The binder covers a stretch of a bacterial WGR domain-containing protein where a helix presents small hydrophobic patches among charged side chains. Next to it lie a long loop and a second, leucine-bearing helical segment. The binder is a nanobody (VHH) of 121 residues.

Target sequence: MAYLEYRDEQSEKFWQINIEGCSHTVTFGRIGTKGQSKTKTFASAEKCEKDAAKLIQSKKAKGYVAPGETPQTKAPAESLLATTLSAA

Starting nanobody: QVQLQESGGGLVQAGGSLRLSCAASGTSSVILNGGWYRQAPGKEREFVAAIDLDGNTNYADSVKGRFTISRDNAKNTVYLQMNSLKPEDTAVYYCAVNVVYLRSGRYKPYWGQGTQVTVSS

Predicted complex (target, then binder):
Amino acid sequence: MAYLEYRDEQSEKFWQINIEGCSHTVTFGRIGTKGQSKTKTFASAEKCEKDAAKLIQSKKAKGYVAPGETPQTKAPAESLLATTLSAA
Amino acid sequence: QVQLQESGGGLVQAGGSLRLSCAASGTSSVILNGGWYRQAPGKEREFVAAIDLDGNTNYADSVKGRFTISRDNAKNTVYLQMNSLKPEDTAVYYCAVNVVYLRSGRYKPYWGQGTQVTVSS
């Protein structure tokens, strides 16, 4: 289960995703609340994992981070591609 | 921890072709960005090609039209098809990936150990 947080002067939000076989369940809301959950089912585990990876990437591009993680990127995937591949 | 398995290098005549592969193994990890760099003796490592999760690509000018990067998400693998090879393409080719761990949401970069490509005239 991946758990991410977004914090600024006006917002304290969480987002998490749990993967079980061909389904993932996203839970999100204000930190400290129960939040809302949504489940999506895919034709295969690989398709589920690809979608989960895209959702995580999107949230990280918006400034969500794992607890204790230093923010490494806010950039879209294309920007990360250039930065990641040129950094050595 | 992710491990990268590179393959497909070797010796080839000018005008020939090679296909490099870079497979990421490890529980619950997905390649977000993948690509290739190369380094010839006495030169700095240079960018060759990259692909993101949606399949968008970017190429160095020196390989554009000759090299094609692609991916197979089911195998968590990135491929570099190298056609019309020239002696100037001789280098050690390094796979580079940025992966996400689905269980933590963390991103991590990984470099392969390198694969020699030698193009003889």
């Amino acid at each position: 289960m991946a758990y991410l947080e977004y914090r600024d002067e006006q917002s304290e939000k969480f987002w998490q995703i749990n993967i079980e076989g061909c389904s993932h369940t996203v839970t999100f809301g204000r930190i400290g609340t129960k939040g809302q959950s949504k489940t999506k089912t895919f034709a295969s585990a690989e398709k589920c994992e690809k979608d989960a990876a895209k959702l995580i990437q999107s949230k990280k591009a918006k400034g969500y981070v794992a607890p204790g993680e230093t923010p490494q990127t806010k950039a879209p995937a294309e920007s990360l591609l250039a930065t990641t591949l040129s950094a050595a | 921890q992710v491990q990268l398995q590179e393959s497909g290098g070797g010796l080839v005549q000018a005008g020939g072709s090679l296909r490099l592969s870079c497979a990421a193994s490890g529980t619950s990890s997905v390649i977000l960005n993948g690509g290739w760099y190369r380094q010839a003796p006495g030169k700095e490592r240079e960018f060759v090609a990259a692909i993101d999760l949606d399949g968008n690509t970017n190429y160095a000018d020196s390989v554009k039209g000759r090299f094609t990067i692609s991916r197979d998400n089911a195998k968590n693998t990135v491929y570099l098809q190298m056609n019309s090879l020239k002696p100037e393409d001789t280098a050690v080719y390094y796979c580079a990936v940025n992966v996400v761990y689905l269980r933590s949401g963390r991103y991590k970069p990984y470099w392969g150990q390198g694969t020699q490509v030698t193009v003889s005239s």

Residues are numbered sequentially along each chain, not by an antibody scheme. Every structure and every effect on binding here comes from computation, with no experiment behind it.

At the start, the binder's CDR3 loop sets V100 and L102 against the helix around target A53, while its G105, R106 and Y107 reach the area of target K60 and E69. In CDR2, binder D54 forms a salt bridge with target K54. Binder N33 and A50 meet target L81 and L85, respectively. Each new design is made from the best so far, called the working design.

## Design 1

Is the variant with I51→V, S104→L, R106→L and Y107→D predicted to improve on the start? No, it is a large step backward, with no reliable binding pose.

Beforehand, binder R106 hydrogen-bonds to the backbone of target P67, and binder Y107 lies against target Q57 and K60. Leucine cannot make that side-chain bond, and aspartate lacks the ring. Either loss may matter, but four simultaneous substitutions leave the cause open.

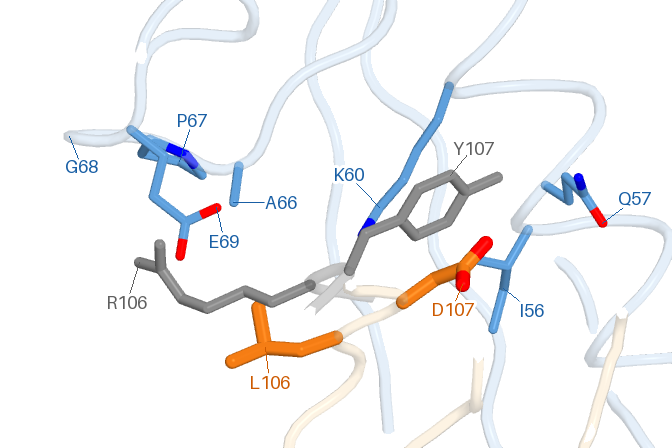
Y107→D and R106→L near target Q57, K60, P67 and E69, with old side chains gray, new ones orange and target residues blue. Throughout, dashed lines are the polar contacts of just the one model drawn; some don't hold up in repeat predictions, and the text doesn't count them.

## Design 2

Would D52→P leave predicted binding unaffected? No, it drops sharply.

Binder D52, in CDR2, has no consistent contact with the target, and the variant cannot be placed with confidence, so contacts do not explain the loss. Proline restricts the backbone and may distort the loop carrying binder L53 and D54.

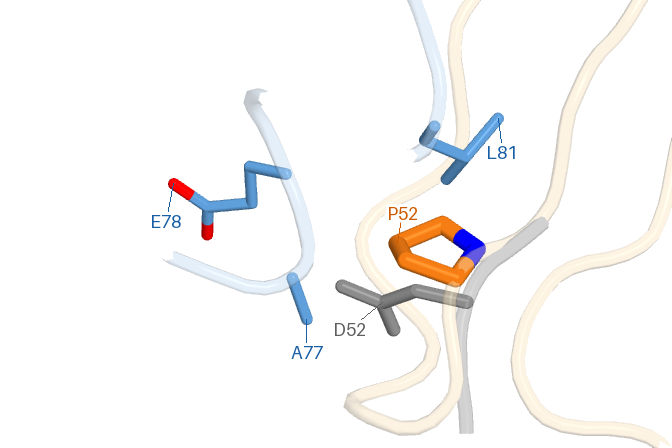
D52→P, laid onto the earlier pose, with target A77, E78 and L81.

## Design 3

Is the computed effect of R103→N on affinity positive, negative or null? Strongly positive, and this becomes the working design.

Either side chain at this CDR3 position only grazes target M1 and A2. Elsewhere, binder V30 gains contact with target E49, while binder L32 and Y107 leave target Q57. These shifts do not clearly explain so large a gain, though shedding a positive charge near the target's amino terminus may help.

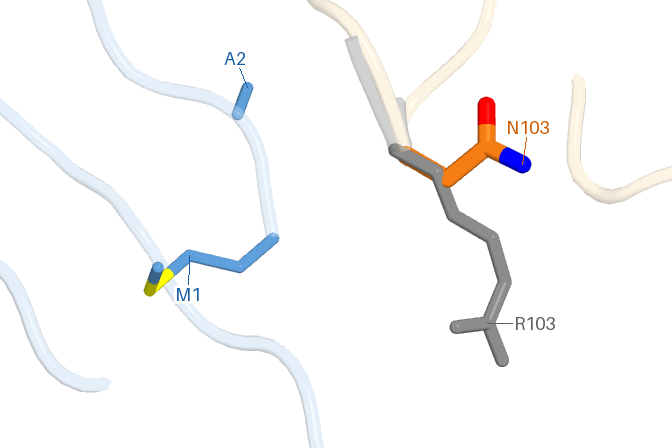
R103→N beside target M1 and A2.

## Design 4

Is modelled binding worse or better with G35→S, N98→D, G105→H and P109→L? Far worse, and no dependable pose emerges.

In the working design, binder G35 brushes target L81, binder N98 and P109 rest on target A77, and the backbone of binder G105 hydrogen-bonds to target K60. Replacing two glycines could crowd tight spaces, but no single substitution can be blamed.

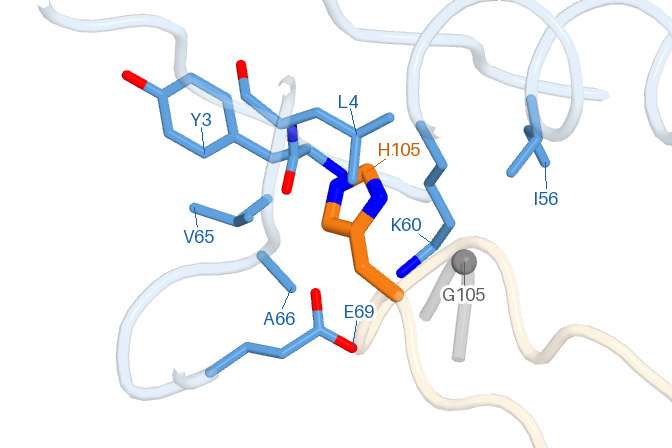
G105→H, laid onto the earlier pose, with target L4, I56 and K60.

## Design 5

Is P109→N an improvement over the working design? Yes, it is predicted to bind better, and it is carried forward.

Asparagine sits against target A77 just as proline does, so the contacts offer no explanation. Possibly the end of CDR3 benefits from a freer backbone or a polar side chain.

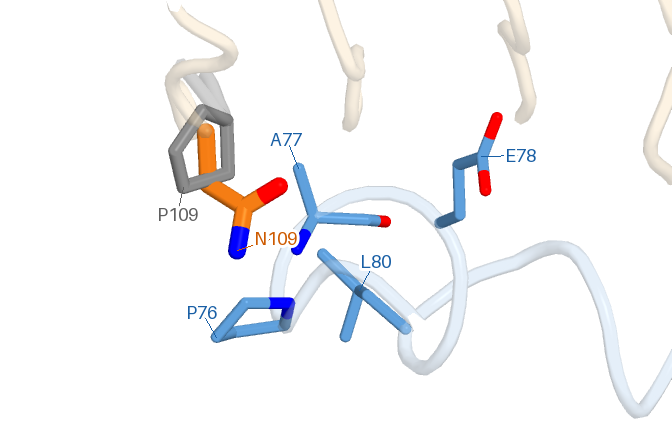
P109→N beside target P76, A77 and E78.

## Design 6

Should we expect N33→R, D52→L, N98→I and V100→L together to improve binding? No, the prediction is far worse, with no trustworthy pose.

Before the change, binder N33 lies on target L81 and L85, binder D52 on L85, and binder V100 on target A53 and I56. A long, charged arginine may suit the leucines poorly, and a larger residue at binder position 100 may crowd the helix. Neither idea is tested alone.

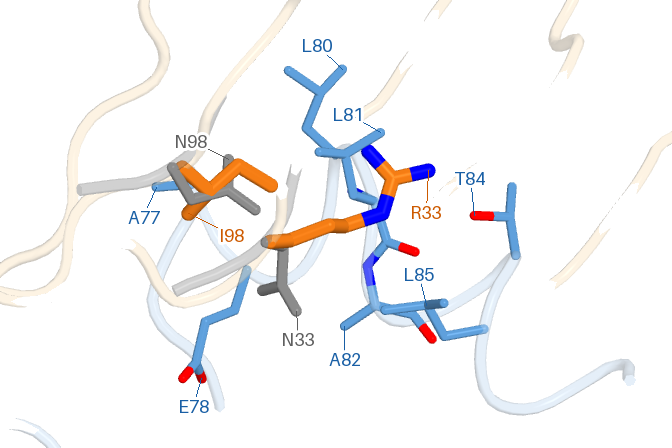
N33→R and N98→I, laid onto the earlier pose, with target E78, L81 and L85.

## Design 7

Is it true that R106→F leaves computed binding unaffected? Yes, essentially, and the working design keeps arginine.

Phenylalanine gives up the hydrogen bond to the backbone of target P67, but still covers target A66 and E69 and adds G68. Binder Y107 also gains a backbone hydrogen bond to target E69. The gains appear to balance the loss.

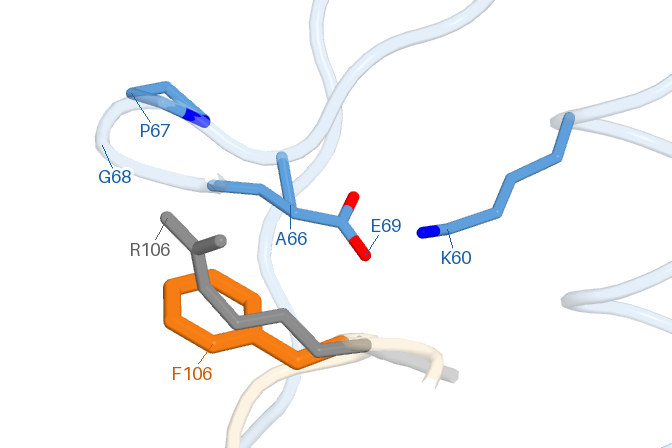
R106→F against target A66, P67, G68 and E69.

## Design 8

Does G105→S have a positive, negative or null effect on predicted affinity? Negative, so glycine stays.

Serine keeps the backbone hydrogen bond to target K60 and adds contact with target L4 and I56. Next door, binder R106 trades its bond to target P67 for a salt bridge with E69. Added contacts need not help, and this bend of CDR3 may depend on glycine's small size or flexibility.

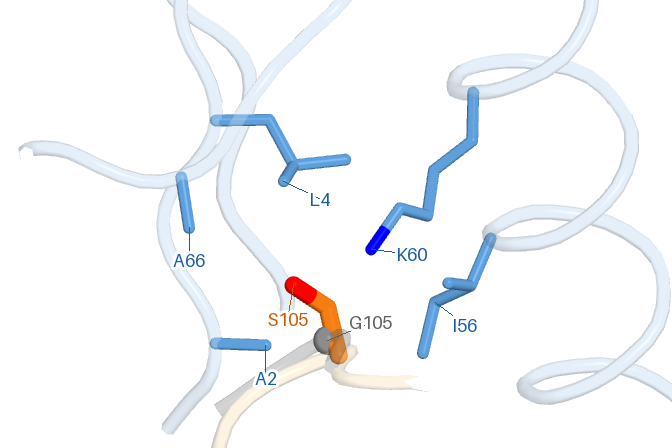
G105→S among target L4, I56 and K60.

## Design 9

Is binding expected to be worse or better with D52→N, N98→D, R106→F and K108→G? Better, and all four enter the working design.

Binder D98 now hydrogen-bonds to target S79, and binder F106 lies along target A66, G68 and E69. Binder N52 eases away from target L85, while binder G108 just reaches target T73. Elsewhere, binder L32 gains target Q57 and P76, and binder A96 gains target L81. Since R106→F alone is neutral, the benefit presumably comes from the others or from the combination.

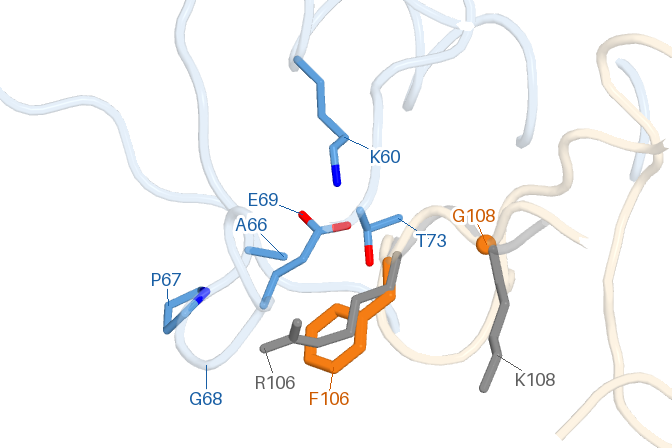
R106→F and K108→G with target A66, G68, E69 and T73.

## Design 10

Does the variant with N33→M, A50→I, S104→I and Y107→L improve on the working design? No, predicted binding is much weaker, and its placement is uncertain.

By now binder Y107 touches target K60, A75 and P76, a spread that leucine may be unable to cover. Binder N33 and A50 already meet target L85, so enlarging them could cause crowding. These effects cannot be separated.

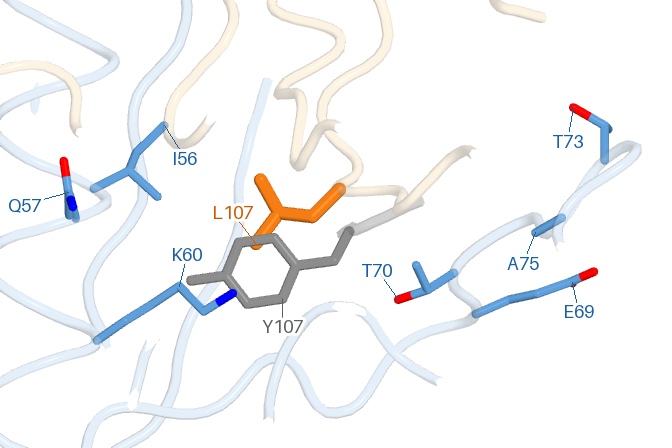
Y107→L with target K60, E69 and A75.

## Design 11

Are L53→W, D98→N, S104→D and G105→P predicted to make a better binder? No, a far poorer one, without a convincing pose.

In the working design, binder L53 fits against target K50 and K54, where tryptophan may be too bulky. Proline at binder position 105 could also reshape the backbone that bonds to target K60. Both are plausible causes, but neither is isolated.

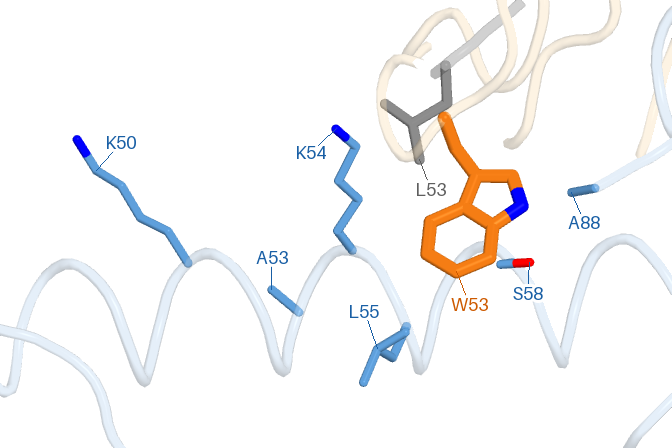
L53→W beside target K50, A53 and K54.

## Design 12

Would modelled binding be unaffected by N103→M? Yes, it is about the same, and asparagine is retained.

Methionine, like asparagine, only skims target M1 and A2. That two such different neutral residues perform alike suggests the earlier gain here comes from removing arginine.

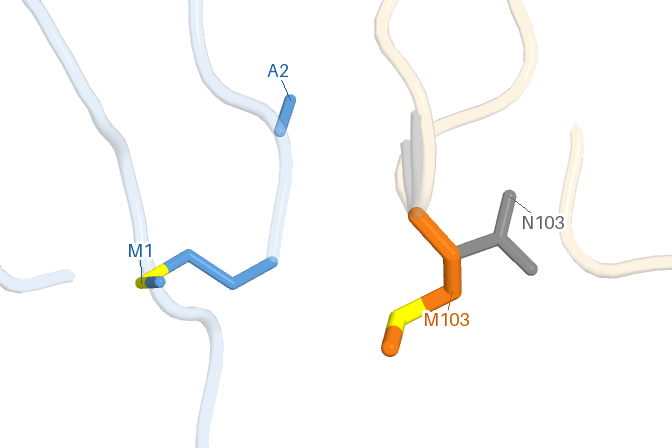
N103→M beside target M1 and A2.

## Design 13

Is the effect of N33→F on predicted affinity positive, negative or null? Strongly negative.

In CDR1, the ring keeps asparagine's contacts with target L81 and L85 and adds Q57 and A82. However, binder V30, L32 and Y37 lose target E49, P76 and L81, respectively. Although the leucines offer a hydrophobic surface, phenylalanine seems too large to fit without displacing its neighbours.

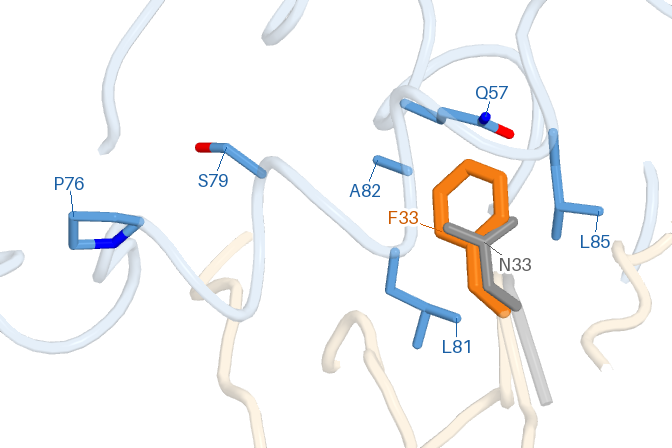
N33→F among target Q57, L81, A82 and L85.

## Design 14

Is computed binding worse or better with S104→Y? Worse.

Tyrosine makes the same glancing contacts as serine with target M1, A2, Y3 and A66. Farther away, gains include a salt bridge from binder D54 to target K50, but binder V30, L32 and N73 lose target E49, P76 and E46, respectively. The ring may shift the binder while adding no grip of its own.

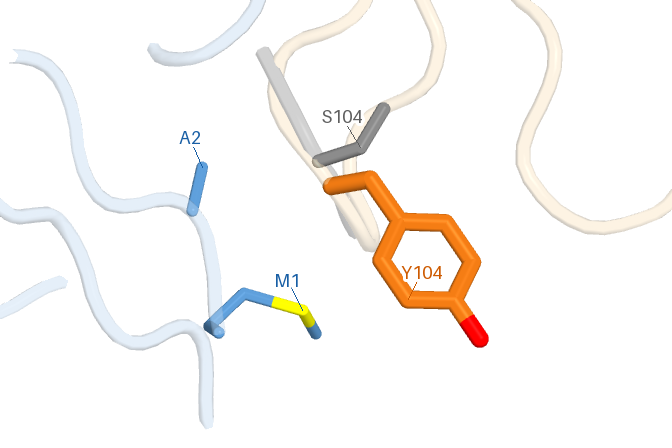
S104→Y beside target M1 and A2.

## Design 15

Is the variant with L32→F, F106→R, Y107→H and N109→V an improvement? No, it is predicted to be a large step backward.

Binder F32 keeps target Q57 but loses P76, and binder R106 scarcely reaches the loop that phenylalanine covers. Binder H107 hydrogen-bonds to target Q57 and stays on K60, yet lets go of E69, A75 and P76. Valine loses the hydrogen bond that binder N109 now makes to the backbone of target K74. This collective retreat from the target's long loop probably explains the drop.

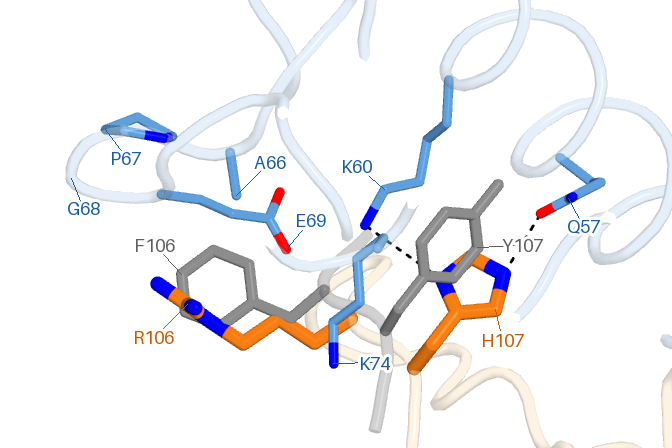
Y107→H and F106→R with target Q57, K60, A66 and E69.

## Design 16

Is L102→W predicted to improve on the working design? No, it is a step backward.

Leucine nestles among target I19, E49, A52 and A53. Tryptophan keeps I19 and E49 but loses both alanines, suggesting that it cannot settle as closely against the helix. Other contacts rearrange, and a new backbone hydrogen bond between binder N103 and target M1 evidently does not compensate.

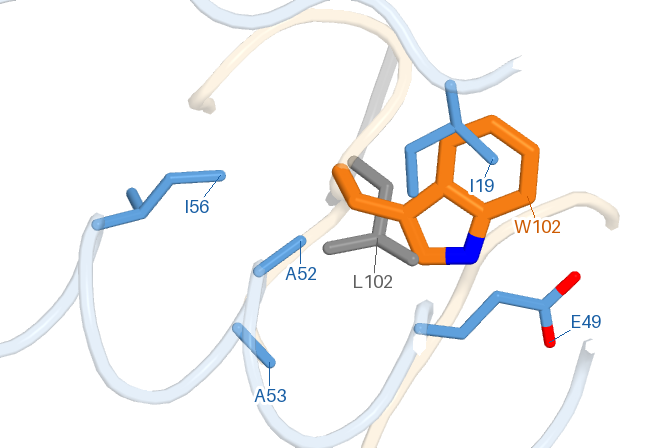
L102→W among target I19, E49, A52 and A53.

## Design 17

Is it true that D98→N leaves expected binding unaffected? Yes, essentially, so aspartate remains.

Asparagine loses the hydrogen bond to target S79 and only brushes target A77 and L81, with some contacts shifting elsewhere. That bond therefore seems dispensable, and is unlikely to account by itself for the gain in design 9.

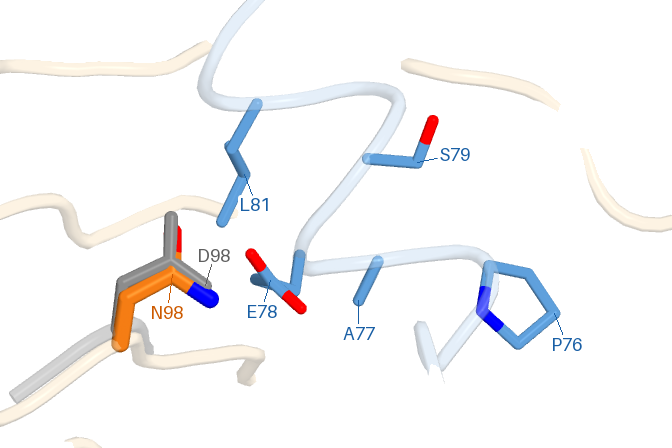
D98→N near target A77, S79 and L81.

## What this target wants

The best design overall is design 9, which is predicted to bind far better than the start and has a confidently modelled interface. It carries D52→N, N98→D, R103→N, R106→F, K108→G and P109→N.

Final sequence: QVQLQESGGGLVQAGGSLRLSCAASGTSSVILNGGWYRQAPGKEREFVAAINLDGNTNYADSVKGRFTISRDNAKNTVYLQMNSLKPEDTAVYYCAVDVVYLNSGFYGNYWGQGTQVTVSS

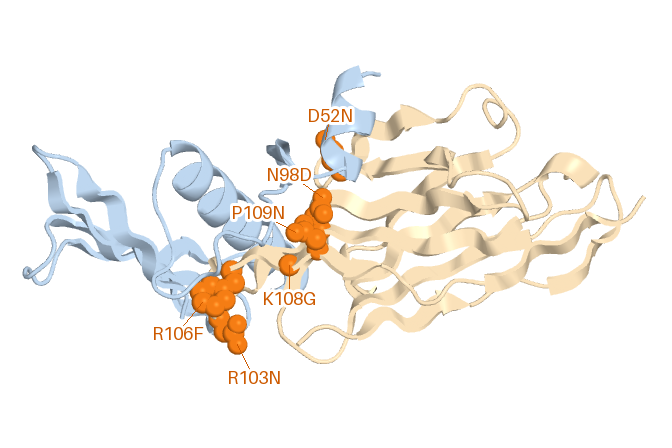
The whole final complex, with the target pale blue, the binder pale orange and side chains that differ from the start as orange spheres.

The predictions favor moderately sized aliphatic side chains on the helix around target A53, supplied by binder V30, V100 and L102, with binder L53 and acidic D54 meeting the target's nearby lysines. On target L81 and L85, they favor keeping compact residues such as binder N33 and A50, with framework Y37, F47 and W111 covering more of that segment.

Along target K60 and the long loop, the favored binder has glycine at 105, tyrosine at 107 and asparagine at 109, although the tyrosine is only ever replaced alongside other residues. There is more latitude elsewhere in the binder: arginine and phenylalanine perform alike at 106 when exchanged alone, as do aspartate and asparagine at 98, and uncharged asparagine and methionine at 103.

The predictions argue against arginine at binder position 103, proline at 52, even a small serine at 105, and large aromatic rings at 33, 102 or 104. Several of these add contacts yet lower computed affinity, which suggests that this surface rewards a close fit across the whole interface more than extra bulk at any one spot.